Side-chain edits to a minibinder against a viral A-type inclusion protein

The target was a viral A-type inclusion protein, or possibly one domain of it. The binding site was mostly helical, with leucines and isoleucines interspersed among acidic residues, and included short loop segments.

Target sequence: MKHVEQDLTTMRKAIDKARDMRYRAEAKLEELENQRTRLLNELEDLGVSPDSLDDEINRLEREIEQSLNDTWALIPRELINNE

Starting sequence of the 94-residue binder: KKKKKKKKAKKLAKMLKALKKSFGVFVKFVKKRRRLRKIRRLLRKLKGGKDGKDGEEEEEKEEEEEEEEEEFIKIFKKAIKKLKKLVKKLKAKQ

Predicted structure:
Amino acid sequence: MKHVEQDLTTMRKAIDKARDMRYRAEAKLEELENQRTRLLNELEDLGVSPDSLDDEINRLEREIEQSLNDTWALIPRELINNE
Amino acid sequence: KKKKKKKKAKKLAKMLKALKKSFGVFVKFVKKRRRLRKIRRLLRKLKGGKDGKDGEEEEEKEEEEEEEEEEFIKIFKKAIKKLKKLVKKLKAKQ
């Protein structure tokens, strides 16, 4: 008697837990979708298309490296030597 | 004597001009790096980067970039200070 009642209570708690987990997962998915939409809008404001994103990153990396080299080359050596 | 002092003054003016140009390029470099940093952060969020390892590596790289920028700022400060010193030397010799 008591053993069966305990088993039924355990099963009901497990079912309730599974429903609660599904509800929380569905709410999380909605939040992630809203976040994704916001992030895509930010990319568009930066003027970067998702389709050309890898190309834009590679171009920026090359331009950054060139600018760093130019910065260093333009500093007069007499001003950075300790002697 | 006068001519030699004038020639040294022209050299110092050219150094100042070159330093100004270098700083202008440096400012553009920092702006481009900031833009790339924003793009990479957005990409990471879009891909659902929940692994703390990827976030730690990106933050470490960003810290290294900021340290490099600070080192260049120190270099510019030292170069300006040295240029001021050379100008004072030129004025004191006359």

Nothing was measured in the laboratory; all structures and effects were computed by prediction. Each candidate was compared with its parent, the best design at that point.

The first candidate combined K32D and K45E. Binder Lys32 had formed a salt bridge with target Glu63 and touched Ile64, while binder Lys45 lay against target Leu39. Predicted binding was greatly improved, and the candidate became the parent. The pose shifted, placing Asp32 against target Leu60 and Ile64 and near the like-charged Glu63, which now paired with binder Lys28. Glu45 still touched target Leu39. The shift may have contributed, but the contacts did not clearly explain the gain.

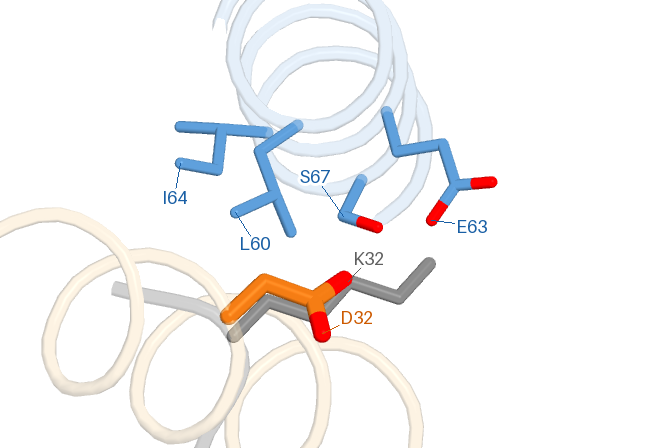
K32D near target Leu60, Glu63 and Ile64, with the old side chain in gray, the new one in orange and target residues in blue. These views use one predicted model apiece and draw its polar contacts as dashes; a bond that most other predictions lack is treated as absent in the text.

I39V and L42I altered binder Ile39, which rested on target Leu53 and Ile57, and binder Leu42, which met target Glu42 and Leu43. Predicted affinity rose, and both edits were carried forward. The new residues kept the same partners, although binder Lys11 lost its salt bridge to target Glu78. These β-branched side chains may have fitted the largely nonpolar surface more closely, but their contributions could not be separated.

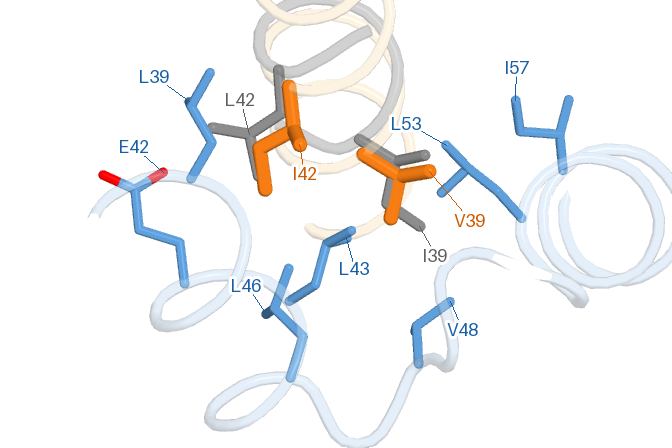
I39V and L42I beside target Glu42, Leu43, Leu53 and Ile57.

M15I and A18G changed binder Met15, in contact with target Pro76, Glu78 and Leu79, and binder Ala18, which touched Pro76. Predicted binding was unchanged, so the parent was retained. Ile15 preserved the methionine's contacts and Gly18 only grazed the target, suggesting some latitude in side-chain shape here.

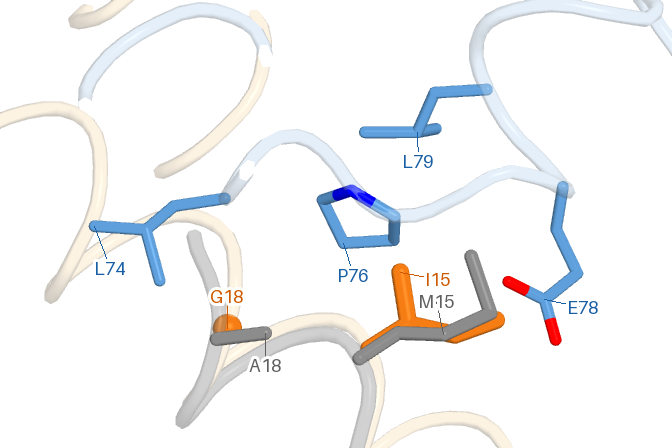
M15I and A18G with target Leu74, Pro76, Glu78 and Leu79.

L43K replaced a binder leucine that lay against target Leu53. The edit was predicted to strengthen binding and gave a new parent. Lys43 still touched Leu53 and added a salt bridge to target Asp54, while the bridge from binder Lys11 to target Glu78 returned. Lysine probably suited this spot because its hydrocarbon stem could cover the leucine while its charged tip reached the acid.

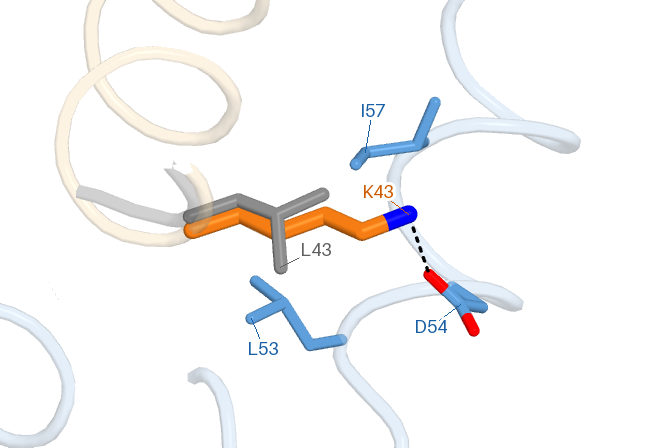
L43K next to target Leu53, Asp54 and Ile57.

D32N was paired with K82N. Binder Asp32 sat by target Leu60, Glu63 and Ile64; binder Lys82 touched target Leu79 and hydrogen-bonded to the backbone of Glu78 and Asn81. Predicted affinity held level, and neither edit was kept. Asn32 hydrogen-bonded to target Glu63, binder Lys28 lost its bridge to that residue, and Asn82 bonded to the backbone of target Leu79. A negative charge at binder position 32 therefore seemed dispensable.

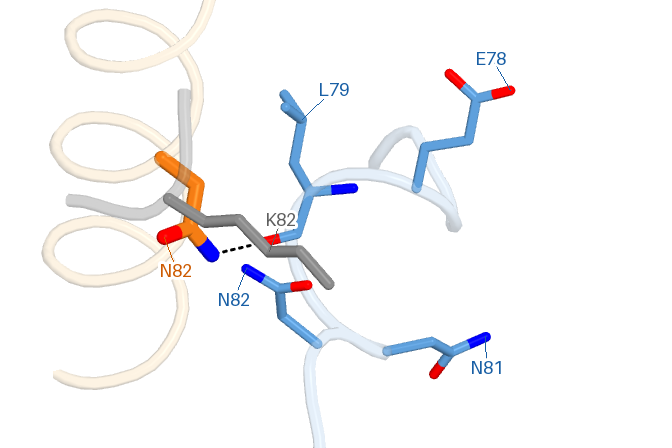
K82N near target Glu78, Leu79 and Asn81.

F29A removed a binder ring that spanned target Ile64, Ser67 and Leu68. The edit was computed to be neutral and was set aside. Ala29 reached only Leu68, but binder Phe26 now touched that residue too and binder Leu19 met target Pro76 and Leu79, perhaps compensating.

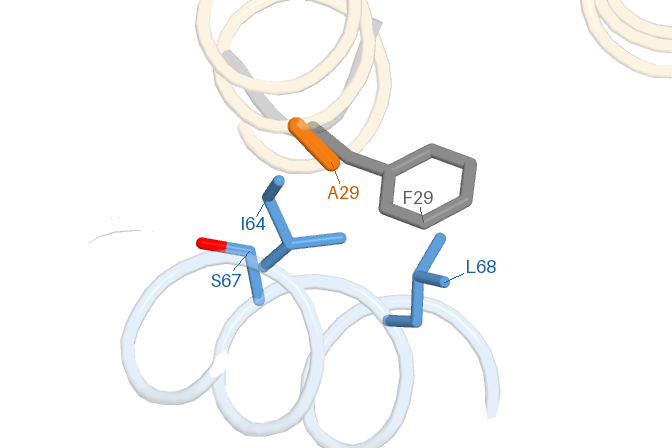
F29A opposite target Ile64, Ser67 and Leu68.

The next candidate carried I42T and L46F. Binder Ile42 had contacted target Leu39, Glu42 and Leu43, and binder Leu46 had contacted target Leu39 and Leu40. Predicted binding was much weaker, and the parent stood. Thr42 retained only target Leu43, Phe46 added that residue to its partners, and binder Arg41 lost a salt bridge to target Glu42. A smaller, polar threonine may have covered the leucine patch poorly, although this candidate could not distinguish the two edits.

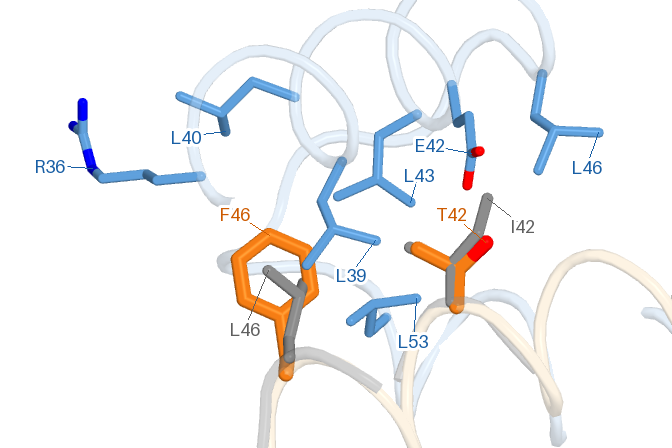
I42T and L46F among target Leu39, Leu40, Glu42 and Leu43.

K82D reversed the charge of the binder lysine that touched target Leu79 and bonded to the neighboring backbone. Predicted binding stayed about the same, and the edit was dropped. Asp82 made no stable contact with the target, implying that the lysine's interactions contributed little.

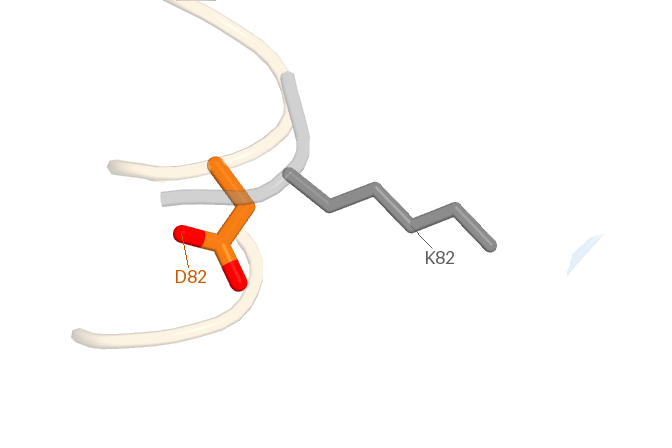
K82D, with the old binder overlaid on the new pose and no target residue near enough to draw.

S22N and I75V were introduced together. Binder Ser22 had hydrogen-bonded to the backbone of target Thr71 and touched Leu74, while binder Ile75 leaned on target Trp72. The pair was computed to be strongly unfavorable and was discarded. Asn22 kept the Leu74 contact but not the hydrogen bond, the backbone of binder Phe26 lost its own bond to Thr71, and Val75 had no lasting contact. Either the disruption around Thr71 or the lost tryptophan packing could have been responsible.

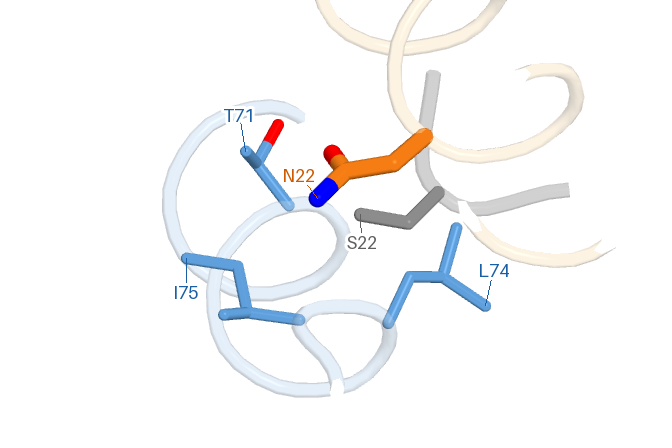
S22N beside target Thr71, Leu74 and Ile75.

K11R was combined with L46F, changing the binder lysine paired with target Glu78 and the binder leucine resting on target Leu39 and Leu40. No change in affinity was predicted, and the parent remained. Arg11 kept the salt bridge, and Phe46 additionally reached target Leu43 and Leu53. Tolerance of the ring here pointed to I42T as the likelier cause of the earlier loss, though it was never tested alone.

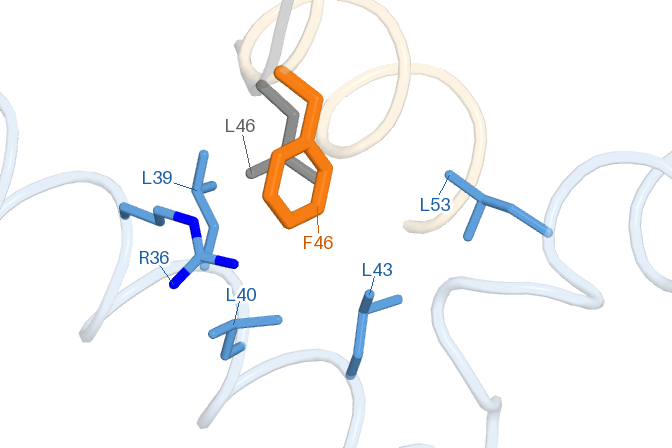
L46F against target Leu39, Leu40, Leu43 and Leu53.

A18L enlarged the binder alanine that touched target Pro76. Predicted binding was essentially unaffected, and the edit was not adopted. Leu18 still met only Pro76, so the added bulk apparently found little further surface to cover.

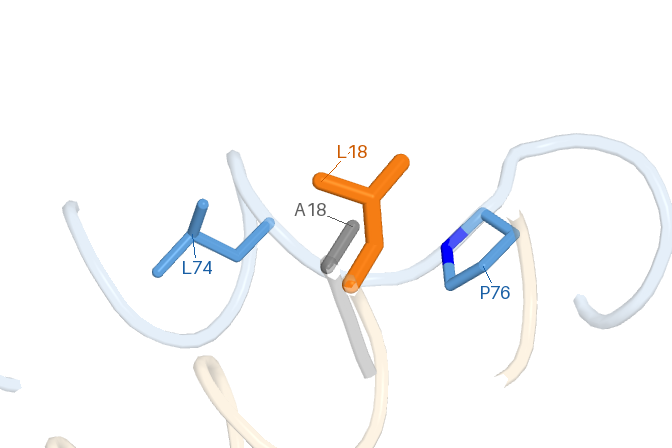
A18L near target Leu74 and Pro76.

F29W and K82R altered the binder ring lying across target Ile64, Ser67 and Leu68 and the binder lysine at target Glu78, Leu79 and Asn81. Predicted affinity neither rose nor fell, leaving the parent in place. Trp29 had the same partners, whereas Arg82 touched Leu79 without the backbone hydrogen bonds. Both positions again appeared permissive.

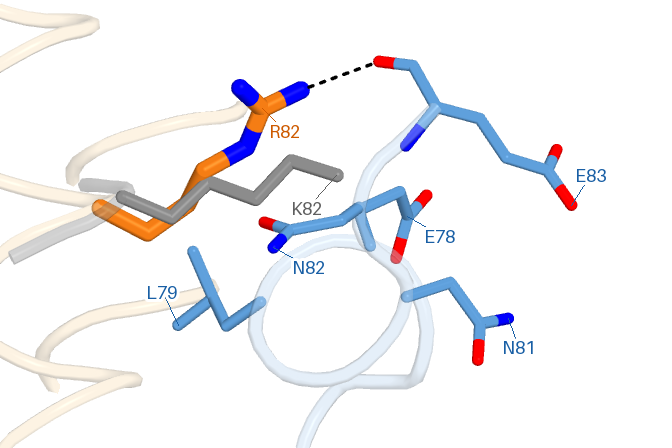
K82R with target Glu78, Leu79 and Asn81.

E68W replaced a binder glutamate that only brushed target Leu68. The effect was computed to be negligible, and the edit was left out. Trp68 made similarly marginal contact, probably because the position lay at the rim of the interface.

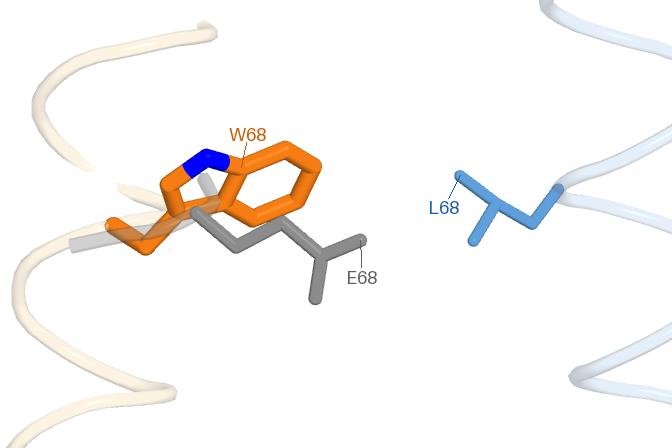
E68W near target Leu68.

M15E and K43R changed binder Met15, which lay over target Pro76, Glu78 and Leu79, and binder Lys43, which engaged target Leu53 and Asp54. Predicted binding was comparable to that of the parent, which was kept. Glu15 lost Leu79 and sat near the like-charged Glu78, while Arg43 preserved the Asp54 bridge and added target Ile57. Both edits may have been mild, or their effects may have cancelled.

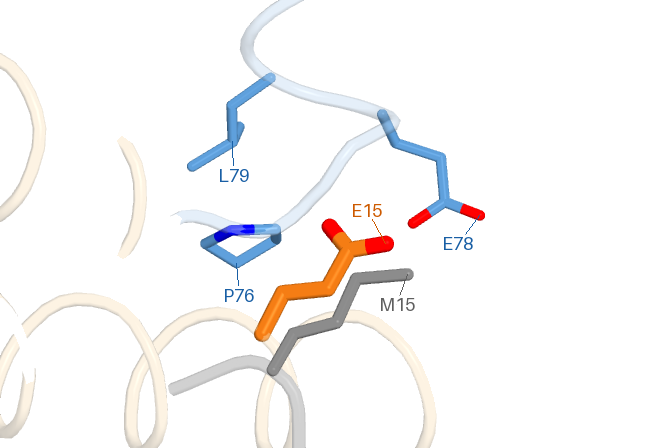
M15E alongside target Pro76, Glu78 and Leu79.

E68T and A79L were applied to binder Glu68, at the fringe of target Leu68, and binder Ala79, which touched target Leu79. Predicted binding was unchanged, and neither edit was retained. Neither new side chain held a consistent target contact, suggesting that the original contacts mattered little.

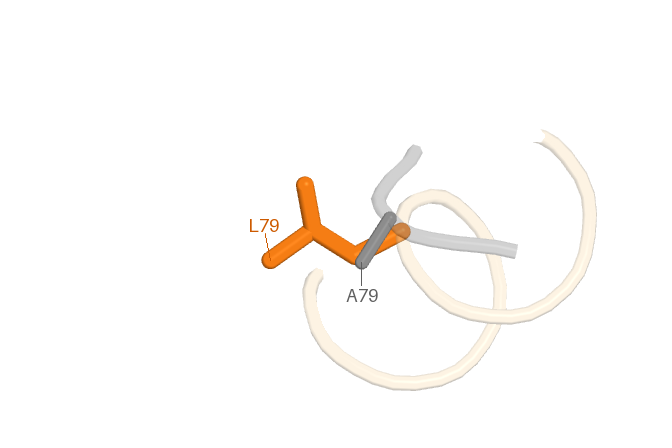
A79L, with the old binder superimposed on the new pose and no target residue within drawing range.

S22Y and F29I replaced the binder serine at target Thr71 and Leu74 and the binder phenylalanine over target Ile64, Ser67 and Leu68. Predicted affinity fell sharply, and the candidate was rejected. Tyr22 lay against target Thr71 and Ile75, but binder positions 22 and 26 both lost their hydrogen bonds to Thr71, and Ile29 no longer reached target Ile64. Because position 29 had tolerated alanine and tryptophan, the bulky tyrosine was the likelier cause, though it was not isolated.

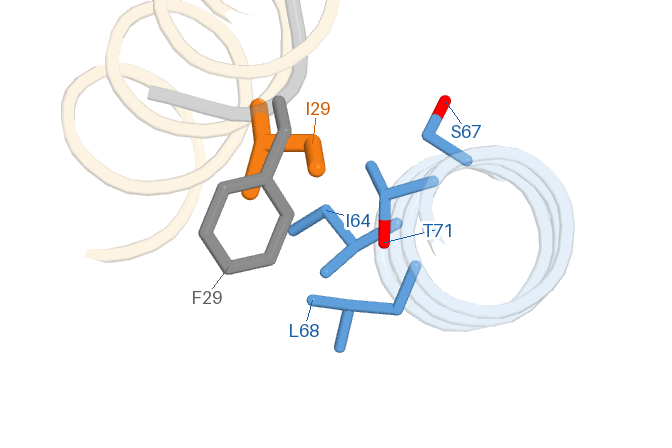
F29I facing target Ile64, Ser67, Leu68 and Thr71.

The best design carried K32D, I39V, L42I, L43K and K45E. Its predicted binding was much stronger than that of the starting design, and its interface was modelled with confidence.

Final sequence: KKKKKKKKAKKLAKMLKALKKSFGVFVKFVKDRRRLRKVRRIKRELKGGKDGKDGEEEEEKEEEEEEEEEEFIKIFKKAIKKLKKLVKKLKAKQ

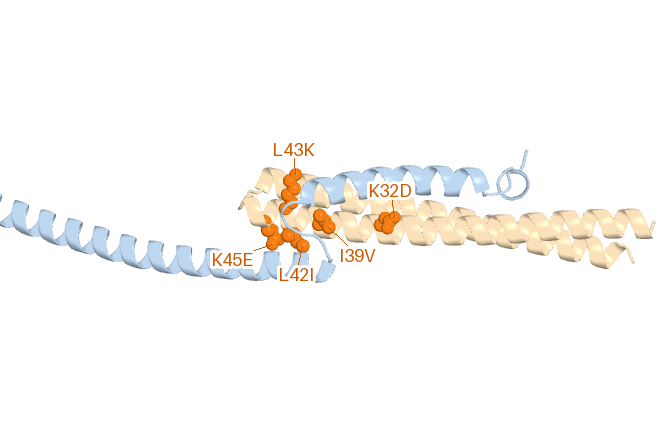
The final complex, with the target in pale blue, the binder in pale orange and side chains that differ from the start as orange spheres.

Overall, the predictions favored nonpolar binder residues along the target's hydrophobic helical surface: Val39 on target Leu53 and Ile57, Ile42 on target Leu39 and Leu43, and leucine or phenylalanine at position 46. Binder Leu36, Phe26, Phe72 and Phe76 also packed at the interface but were never varied. Position 43 suited a long, basic side chain able to cover target Leu53 and pair with Asp54. Asp32 and Glu45 brought the largest predicted gain as a pair, for reasons that remained unclear, while positions 15, 18, 29, 68, 79 and 82 appeared tolerant. The predictions favored keeping the small, hydrogen-bonding Ser22 against target Thr71 and, less certainly, binder Ile75 against target Trp72. They argued against larger residues at binder position 22 and a polar one at 42, although each of those inferences rested on paired edits.